# Antibody substitutions against a Hyphomicrobiales mobile element protein

The target is a mobile element protein from Hyphomicrobiales, or possibly one domain of it: MPNEPDSDLGGAAQDETAYLESLIREDFERCHPGETLEDLKRRASFSREDRGLLRDWMAIAVSRAAAERAKRSDFNSAA

The starting binder is an antibody Fv: VH: QVQLVQSGAEVKKPGASVKVSCKAFGYTFTSYYIHWVRQAPGQGLEWVGWINPNSGTTKYAQKFQGRVTMTRDTSISTAYMELSRLRSDDTAVYYCARGTGSLGGGLLGVWGQGTMVTVSS VL: DIQMTQSPSSVSASVGDRVTIACRASQDISTLLNWYQQRPGKAPQLLIYAANLLASGVPSRFSGSGSGTDFTLTINSLQPEDFATYYCQQWNNPPLTFGGGTKLEIK

Computed backbone of the complex, before any changes:
């Protein structure tokens, strides 16, 4: 996220979570027909195994976000 | 420790059936699919199918449809694969592996030790 | 069905070498590709999942990359325990399909 004045406002953690989820939602729903990411998030609150599955999918999201940040950084630093 | 332990090696004649067991330890058996994967001697890995141990619902690779049956007994945390009308080209090591808890979760993080099934006349 | 093609089928290398193994999918599988290591006489073990994420306990000399159809496993500074067969596997759509394997042998 750019360092804009608006980016310092409340809700930054929720915005980052929504962004990360957007990076994986289509793949999750294709791999899990008839189920949404929200269904998994609900089960993760009381199922240790589903918490693990959510963690694995969020790790994929974090990896994709990091790749996007690196690509944006290379673009900005081009001489 | 999460572990899958399989039944011992089998020698069968063509036309017979074989049933391989896979007992799960160290986790909630009904929360993860069990996949079956085979490997013919000197060859690669071939997916046979999966079972959802909670519902008993199965999916088989097309080439095994009609010859394979996957079942489970949740009271002893054990999955089974039965292959019928055996042929010499069914000779392979048969592995069970734990996937993720939902359909499409093909992350096979825990494997059994394998069961050699030899089909010879 | 999604076909997975690995290359090379075998490679000879020495301890300390860097090795690269390629895997190609017949259609777009996003990043939903796993790598497994299989030592002789043993079951496969998950090495890398989702193209580039290391499974628990896997040394950092292993790395994966790729998305879409082209994927690579790299092993830096080979150790004696790395001489094994490596398989890629897609989990984008059933049936799950594996590459043909790459046997890594000591020179």
């Amino acid at each position: 996220m750019p360092n804009e004045p608006d980016s310092d406002l409340g809700g930054a953690a929720q915005d980052e979570t929504a962004y990360l989820e957007s990076l994986i939602r289509e793949d999750f729903e294709r791999c899990h027909p008839g189920e949404t990411l929200e269904d998994l998030k609900r089960r993760a609150s009381f199922s240790r195994e589903d918490r693990g599955l959510l963690r694995d999918w969020m790790a994929i999201a974090v990896s994709r976000a990091a790749a996007e940040r690196a690509k944006r950084s290379d673009f900005n630093s081009a001489a | 420790q999460v572990q899958l332990v399989q039944s011992g090696a089998e020698v069968k004649k063509p036309g017979a059936s074989v049933k391989v067991s896979c007992k799960a330890f160290g986790y909630t058996f009904t929360s993860y699919y069990i996949h079956w994967v085979r490997q013919a001697p000197g060859q690669g890995l071939e997916w046979v199918g999966w079972i959802n141990p909670n519902s008993g619902t199965t999916k088989y690779a097309q080439k095994f449809q009609g010859r394979v049956t996957m079942t489970r007994d949740t009271s002893i945390s054990t999955a089974y694969m039965e292959l019928s009308r055996l042929r010499s080209d069914d000779t392979a090591v048969y592995y069970c592996a734990r996937g993720t808890g939902s359909l499409g979760g093909g992350l096979l993080g825990v494997w059994g030790q394998g069961t050699m099934v030899t089909v010879s006349s | 069905d999604i076909q997975m093609t690995q290359s090379p089928s075998s490679v000879s290398a020495s301890v300390g070498d860097r090795v690269t193994i390629a895997c190609r999918a017949s259609q777009d599988i996003s990043t939903l590709l796993n790598w497994y290591q299989q030592r002789p006489g043993k079951a496969p073990q998950l090495l890398i999942y989702a193209a580039n994420l290391l499974a628990s306990g896997v040394p950092s000399r292993f790395s994966g990359s790729g998305s879409g159809t082209d994927f690579t496993l790299t092993i830096n500074s080979l150790q004696p325990e790395d001489f094994a067969t490596y398989y890629c596997q897609q989990w984008n759509n059933p049936p799950l399909t594996f590459g043909g394997g790459t046997k890594l042998e000591i020179k």

The site is mostly helical. It offers acidic Asp27, Glu49, Asp50 and Asp56, basic Arg30, Arg43 and Arg64, polar Ser63, and nonpolar Cys31, Leu53, Trp57, Ala59 and Ile60. Loop residues His32 and Glu35 complete it.

Binder residues are marked HC for the heavy chain or LC for the light chain, and numbering runs sequentially along each chain. All structures and outcomes here are computed, and none is measured. Each design is compared with the baseline, the best design so far.

## HC L107F

Is HC L107F bad news for binding? No, predicted binding improves, and this design becomes the baseline.

The starting antibody cannot be placed reliably on the target, so the leucine's contacts are unknown. The new phenylalanine, in CDR-H3, rests against target Asp56. Its broad ring may cover this part of the helix better than a branched side chain does.

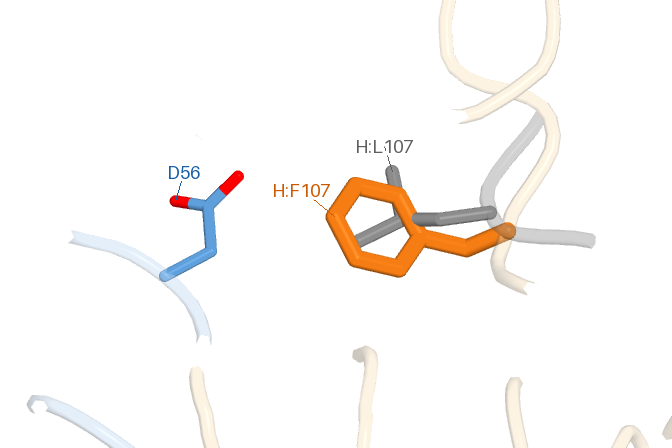
HC L107F beside target Asp56, with the old side chain in gray, the new one in orange and the target in blue. In every panel, a dashed line is a polar contact in that particular model; a bond that most other predictions lack is treated as absent in the text.

## HC G104L + LC S30D + LC N92W

Does this trio make a weaker binder? Yes, it is predicted to be far weaker, and it is dropped.

In the baseline, the HC Gly104 backbone hydrogen-bonds to target His32, LC Ser30 bonds to target Asp27 and Arg64, and LC Asn92 bonds to and packs against target Arg30. The variant has no dependable binding geometry. Aspartate could repel Asp27, and either bulky replacement could crowd the interface, but these effects cannot be separated.

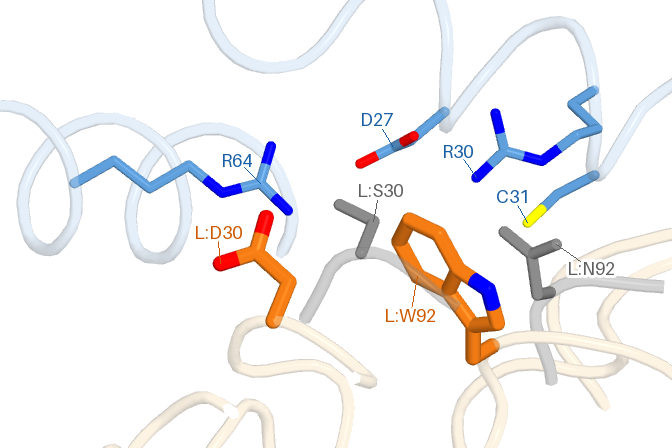
LC S30D + LC N92W near target Asp27, Arg30, Cys31 and Arg64.

## HC F107L + LC S30N

Does this pair improve or spoil binding? It spoils predicted binding, so the baseline stays.

The ring against target Asp56 is gone, and a longer amide replaces the CDR-L1 serine that bridges target Asp27 and Arg64. The resulting complex is too uncertain to read. Undoing a helpful substitution could explain the decline, which leaves the asparagine's own effect open.

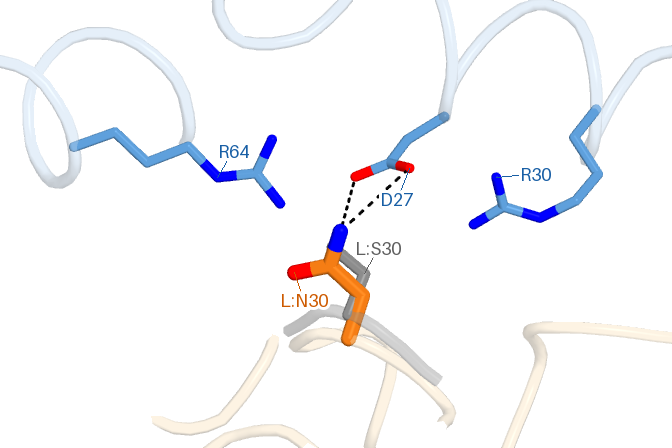
LC S30N near target Asp27, Arg30 and Arg64.

## HC S102F

Does HC S102F hold the target more tightly? Seemingly not: its modelled grip loosens, and serine stays.

HC Ser102, in CDR-H3, hydrogen-bonds to target Arg43 and Asp50, and its backbone also bonds to Asp50. With phenylalanine, the antibody finds no convincing placement. The ring has no hydroxyl to offer and may be too bulky for this charged spot.

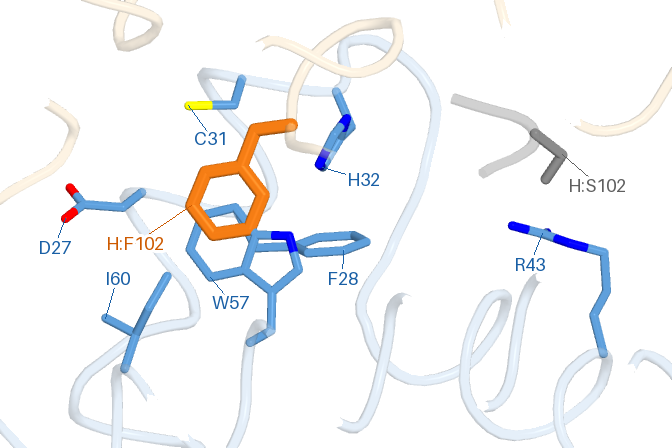
HC S102F laid onto the baseline's pose, with target residues including Cys31, His32, Arg43 and Trp57.

## HC G105D + LC N92Y

Do these substitutions strengthen or weaken the complex? They strengthen it greatly in the prediction, and both join the baseline.

HC Gly105 only grazes target Cys31, whereas aspartate reaches from CDR-H3 to hydrogen-bond with and pack against target His32 and Trp57. Both rings have NH groups that suit a carboxylate. In CDR-L3, LC Tyr92 keeps the asparagine's bonding and packing with target Arg30 and adds a backbone hydrogen bond. Either substitution, or both, could supply the gain.

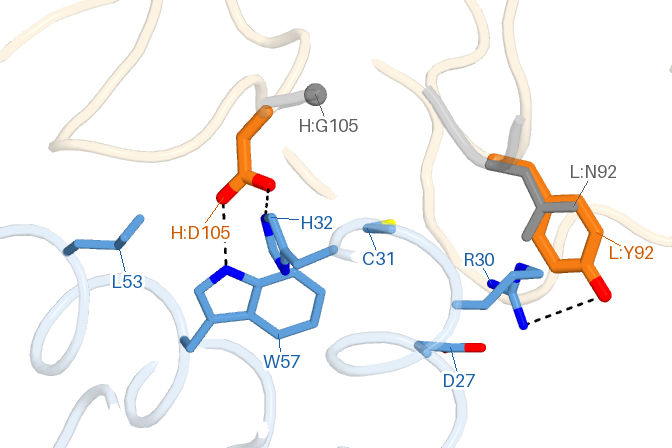
HC G105D + LC N92Y with target residues including Arg30, His32 and Trp57.

## HC S31R + LC Y92Q

Is this pair bad news for binding? Yes, predicted binding suffers, and neither substitution is kept.

HC Ser31, in CDR-H1, lies against target Glu49. Arginine there forms a salt bridge with target Asp50 but also approaches positively charged target Arg43, which may offset the benefit. LC Gln92 retains only the backbone bond to target Arg30. Elsewhere, HC Leu103 loses its packing with target Phe28, His32 and Glu35, so several causes are possible.

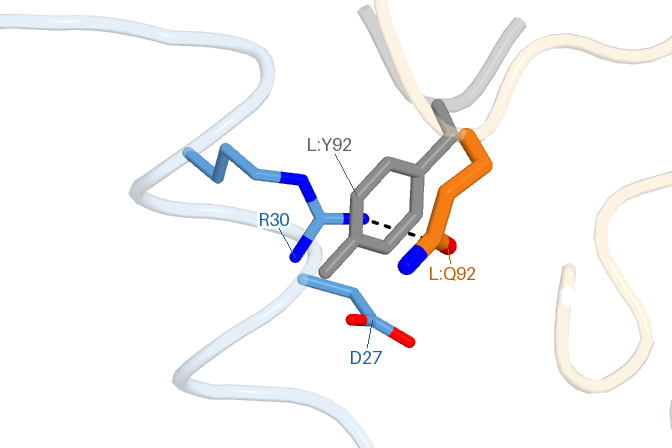
LC Y92Q beside target Asp27 and Arg30.

## HC S102P + LC W91F + LC N93S

Does this combination make a weaker binder? Yes, a much weaker one by prediction, and it is set aside.

Proline gives up the HC Ser102 bonds to target Arg43 and Asp50, merely brushing Asp50 and Leu53. In CDR-L3, LC Trp91 spans target Cys31, Trp57 and Ile60, while the smaller phenylalanine just reaches Cys31. LC Ser93 loses the asparagine's faint contact with target Arg30, and a bond from HC Thr28 to target Glu49 also disappears. Lost nonpolar packing and a stiffer CDR-H3 are both plausible costs.

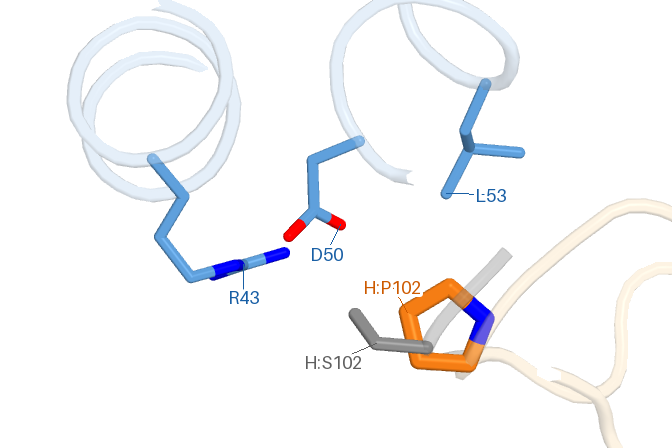
HC S102P near target Arg43, Asp50 and Leu53.

## LC Y92K

Does LC Y92K improve or spoil binding? It is expected to spoil it, so tyrosine stays.

Lysine still lies against target Arg30, but it loses the tyrosine's hydrogen bonds and brings two positive charges together. That mismatch is a likely cause. CDR-H3 loses packing too: HC Leu103 with target Phe28 and Leu53, and HC Asp105 with target Trp57.

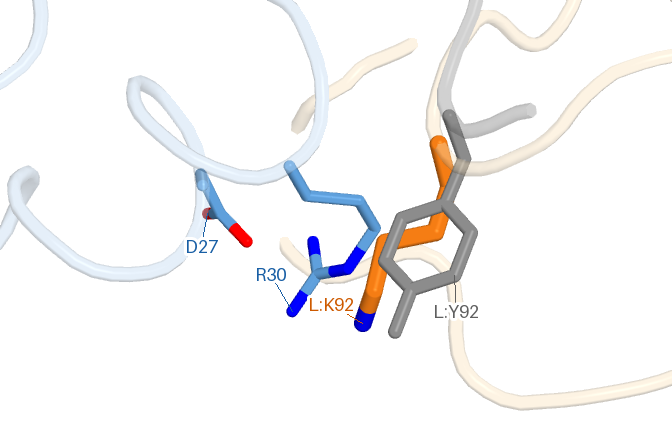
LC Y92K beside target Asp27 and Arg30.

## HC S102A

Does HC S102A hold on more tightly? Seemingly not: its predicted grip stays similar, and the baseline is unchanged.

Alanine trades the serine's bonds to target Arg43 and Asp50 for glancing contacts with them and with target His32 and Leu53. HC Leu103 also loses packing with target Phe28, Glu35 and Leu53. Since the hydroxyl appears dispensable, phenylalanine's trouble at this position probably comes from its size.

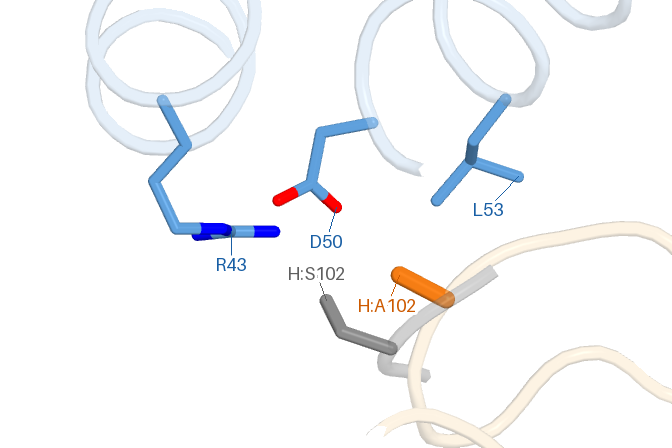
HC S102A near target Arg43, Asp50 and Leu53.

## HC D105T + LC T31S + LC L32I

Do these three strengthen or weaken the complex? They weaken the modelled complex sharply, and none is kept.

In the baseline, HC Asp105 bonds to target His32 and Trp57. In CDR-L1, LC Thr31 bonds to target Arg64 and LC Leu32 leans on target Asp27. The variant yields no trustworthy arrangement. Threonine and isoleucine both branch next to the backbone and may fit poorly, though no single substitution can be blamed.

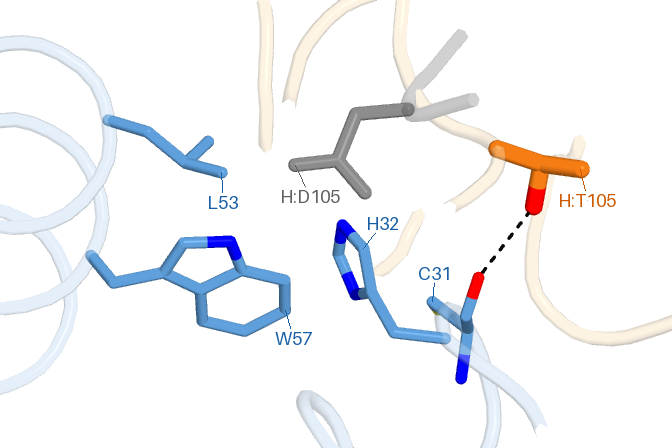
HC D105T near target Cys31, His32, Leu53 and Trp57.

## HC S31I

Is HC S31I bad news for binding? No, the prediction is about neutral, and serine remains.

Isoleucine rests against target Glu49 just as serine does. The extra nonpolar bulk finds no new partner, which suggests that this position has room to spare but little to gain from filling it.

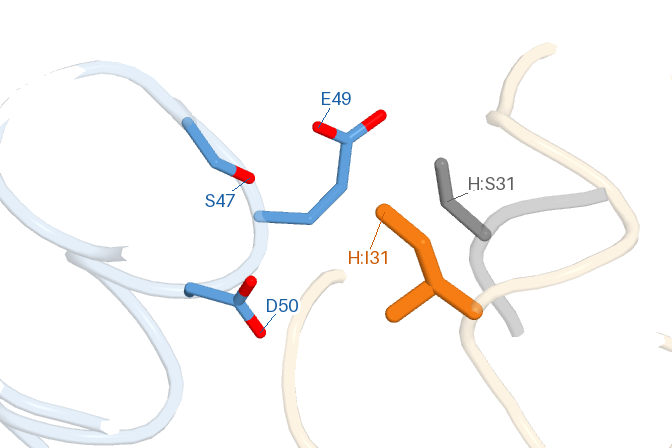
HC S31I near target Ser47, Glu49 and Asp50.

## HC S31V + LC L32P + LC Y92R

Is this design a weaker binder? Yes, it is computed to be far weaker, and it is not carried forward.

The original residues pack against target Glu49, Asp27 and Arg30, respectively, and the new contacts cannot be assigned reliably. Valine seems the least likely cause, given that isoleucine is tolerated there. Proline may distort CDR-L1, while arginine may lose the tyrosine's hydrogen bonds and repel Arg30, as lysine appears to do.

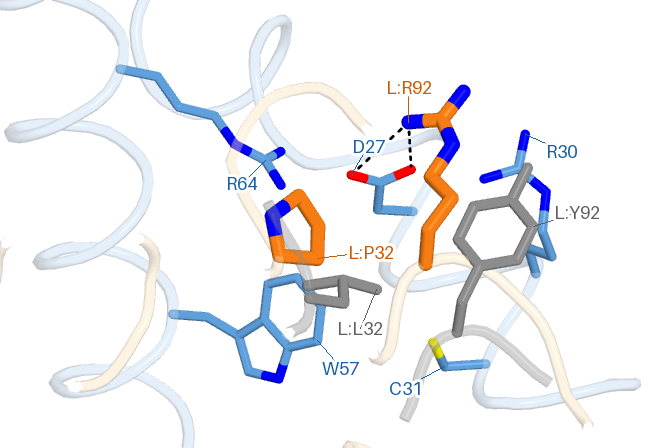
LC L32P + LC Y92R with target residues including Asp27, Arg30 and Arg64.

## HC L103S + HC D105S + LC N93S

Do three serines improve or spoil binding? They improve predicted binding, and all three enter the baseline.

HC Leu103, in CDR-H3, packs against target Phe28, His32, Glu35 and Leu53. Serine keeps the His32 contact and adds a hydrogen bond to the backbone of target Cys31. HC Ser105 gives up the aspartate's bonds to target His32 and Trp57 and settles against Cys31, while LC Ser93 has no lasting target contact.

With so many interactions lost, the contacts do not fully explain the gain. Smaller side chains may let CDR-H3 seat more comfortably, but none of these substitutions is tested alone.

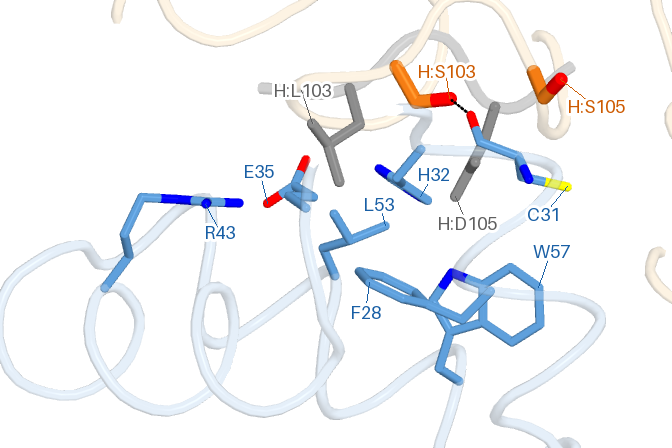
HC L103S + HC D105S with target residues including Phe28, Cys31, His32 and Trp57.

## HC S31D + HC G101R

Does this pair hold the target more tightly? Apparently not: the predicted grip slackens, and the baseline stands.

HC Asp31 puts a negative charge near target Glu49, where serine simply packs. In CDR-H3, HC Gly101 only skims target Leu53. Arginine there lies against target Glu49 and Asp50 and forms a salt bridge with Asp50, but it also comes close to target Arg43. Repulsion at either position may outweigh the new attraction.

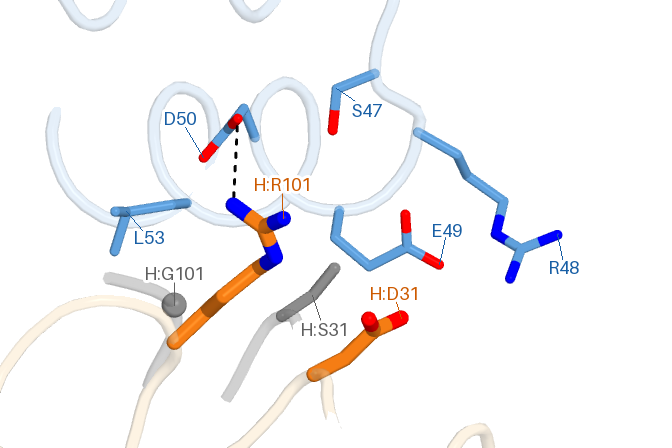
HC S31D + HC G101R with target residues including Glu49, Asp50 and Leu53.

## HC F107P + LC L32T + LC L53F

Does this trio strengthen or weaken the complex? It is predicted to weaken it severely, and it is dropped.

All three positions supply packing: HC Phe107 with target Asp56, LC Leu32 with target Asp27, and LC Leu53, in CDR-L2, with target Ala59 and Ile60. Where the variant sits is unclear. Losing the helpful HC ring is a reasonable suspect, though threonine may also cover too little surface and the new LC phenylalanine may crowd the helix.

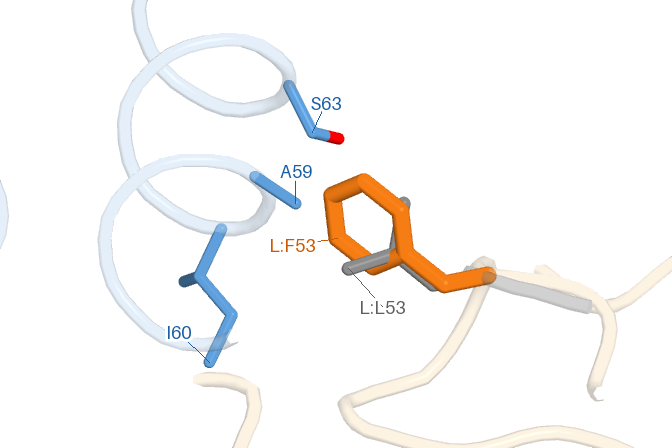
LC L53F laid onto the baseline's pose, near target Ala59, Ile60 and Ser63.

## HC S103D

Is HC S103D bad news for binding? Yes, computed binding declines, so serine stays.

Both side chains pack against target His32, but aspartate hydrogen-bonds to that histidine and loses the serine's bond to the backbone of target Cys31. The backbone bond may anchor the loop better, and a carboxylate generally costs more to pull out of water than a hydroxyl.

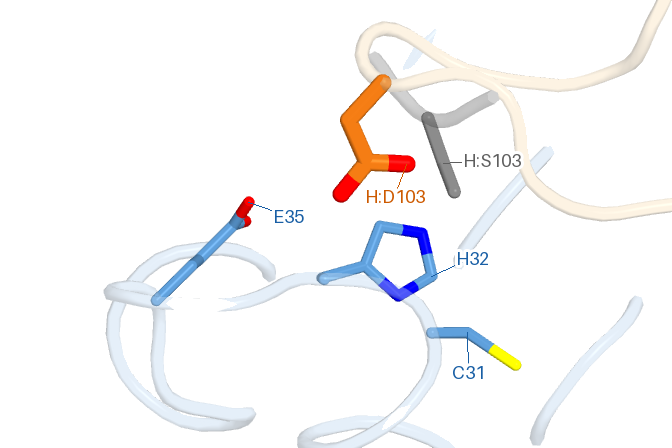
HC S103D near target Cys31, His32 and Glu35.

## The best design

The best design carries HC L103S + HC G105S + HC L107F + LC N92Y + LC N93S relative to the start. It is predicted to bind far better, and its interface is modelled with confidence.

Its sequence is: VH: QVQLVQSGAEVKKPGASVKVSCKAFGYTFTSYYIHWVRQAPGQGLEWVGWINPNSGTTKYAQKFQGRVTMTRDTSISTAYMELSRLRSDDTAVYYCARGTGSSGSGFLGVWGQGTMVTVSS VL: DIQMTQSPSSVSASVGDRVTIACRASQDISTLLNWYQQRPGKAPQLLIYAANLLASGVPSRFSGSGSGTDFTLTINSLQPEDFATYYCQQWYSPPLTFGGGTKLEIK

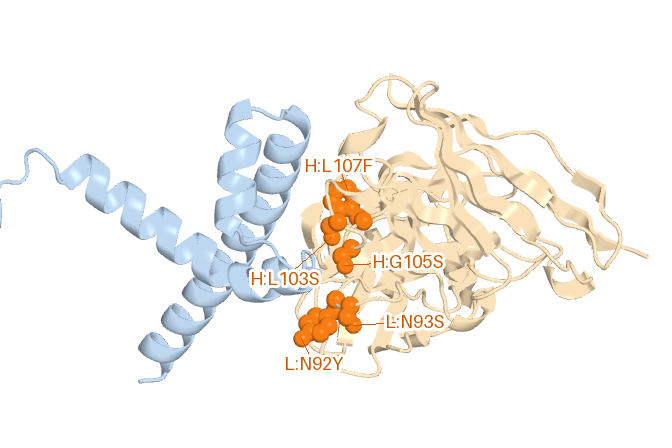
The whole complex, with the target in pale blue, the binder in pale orange and side chains that differ from the start as orange spheres.

## What this target wants from a binder

In CDR-H3, the predictions favor phenylalanine at HC 107 against target Asp56 and small, neutral side chains nearby. Serine or alanine suits HC 102 beside target Arg43. Serines at HC 103 and HC 105 fit around target Cys31 and His32, although aspartate at HC 105 also appears in an improved design. HC 31 accepts serine or isoleucine, joining HC Tyr32 against target Glu49.

On the light chain, the favored design has LC Tyr92 bonding to target Arg30 and LC Trp91 covering target Cys31, Trp57 and Ile60. Polar LC Ser30 and LC Thr31 bond to target Arg64, with LC Ser30 and LC Leu32 also meeting target Asp27. Nonpolar LC Ala50 and LC Leu53 cover target Ile60, and LC Asn52 bonds to target Ser63. Apart from LC 92, these positions are varied only in combination or not at all, so their preferences are less certain.

The predictions argue against a bulky ring at HC 102, aspartate at HC 103 and positive charge at LC 92. More tentatively, they disfavor new prolines in the contact loops, acids beside target Asp27 or Glu49, and arginines that reach target Asp50 while crowding Arg43. Opposite charges sit close together on this target, so a charged side chain has to suit its neighbors as well as its partner.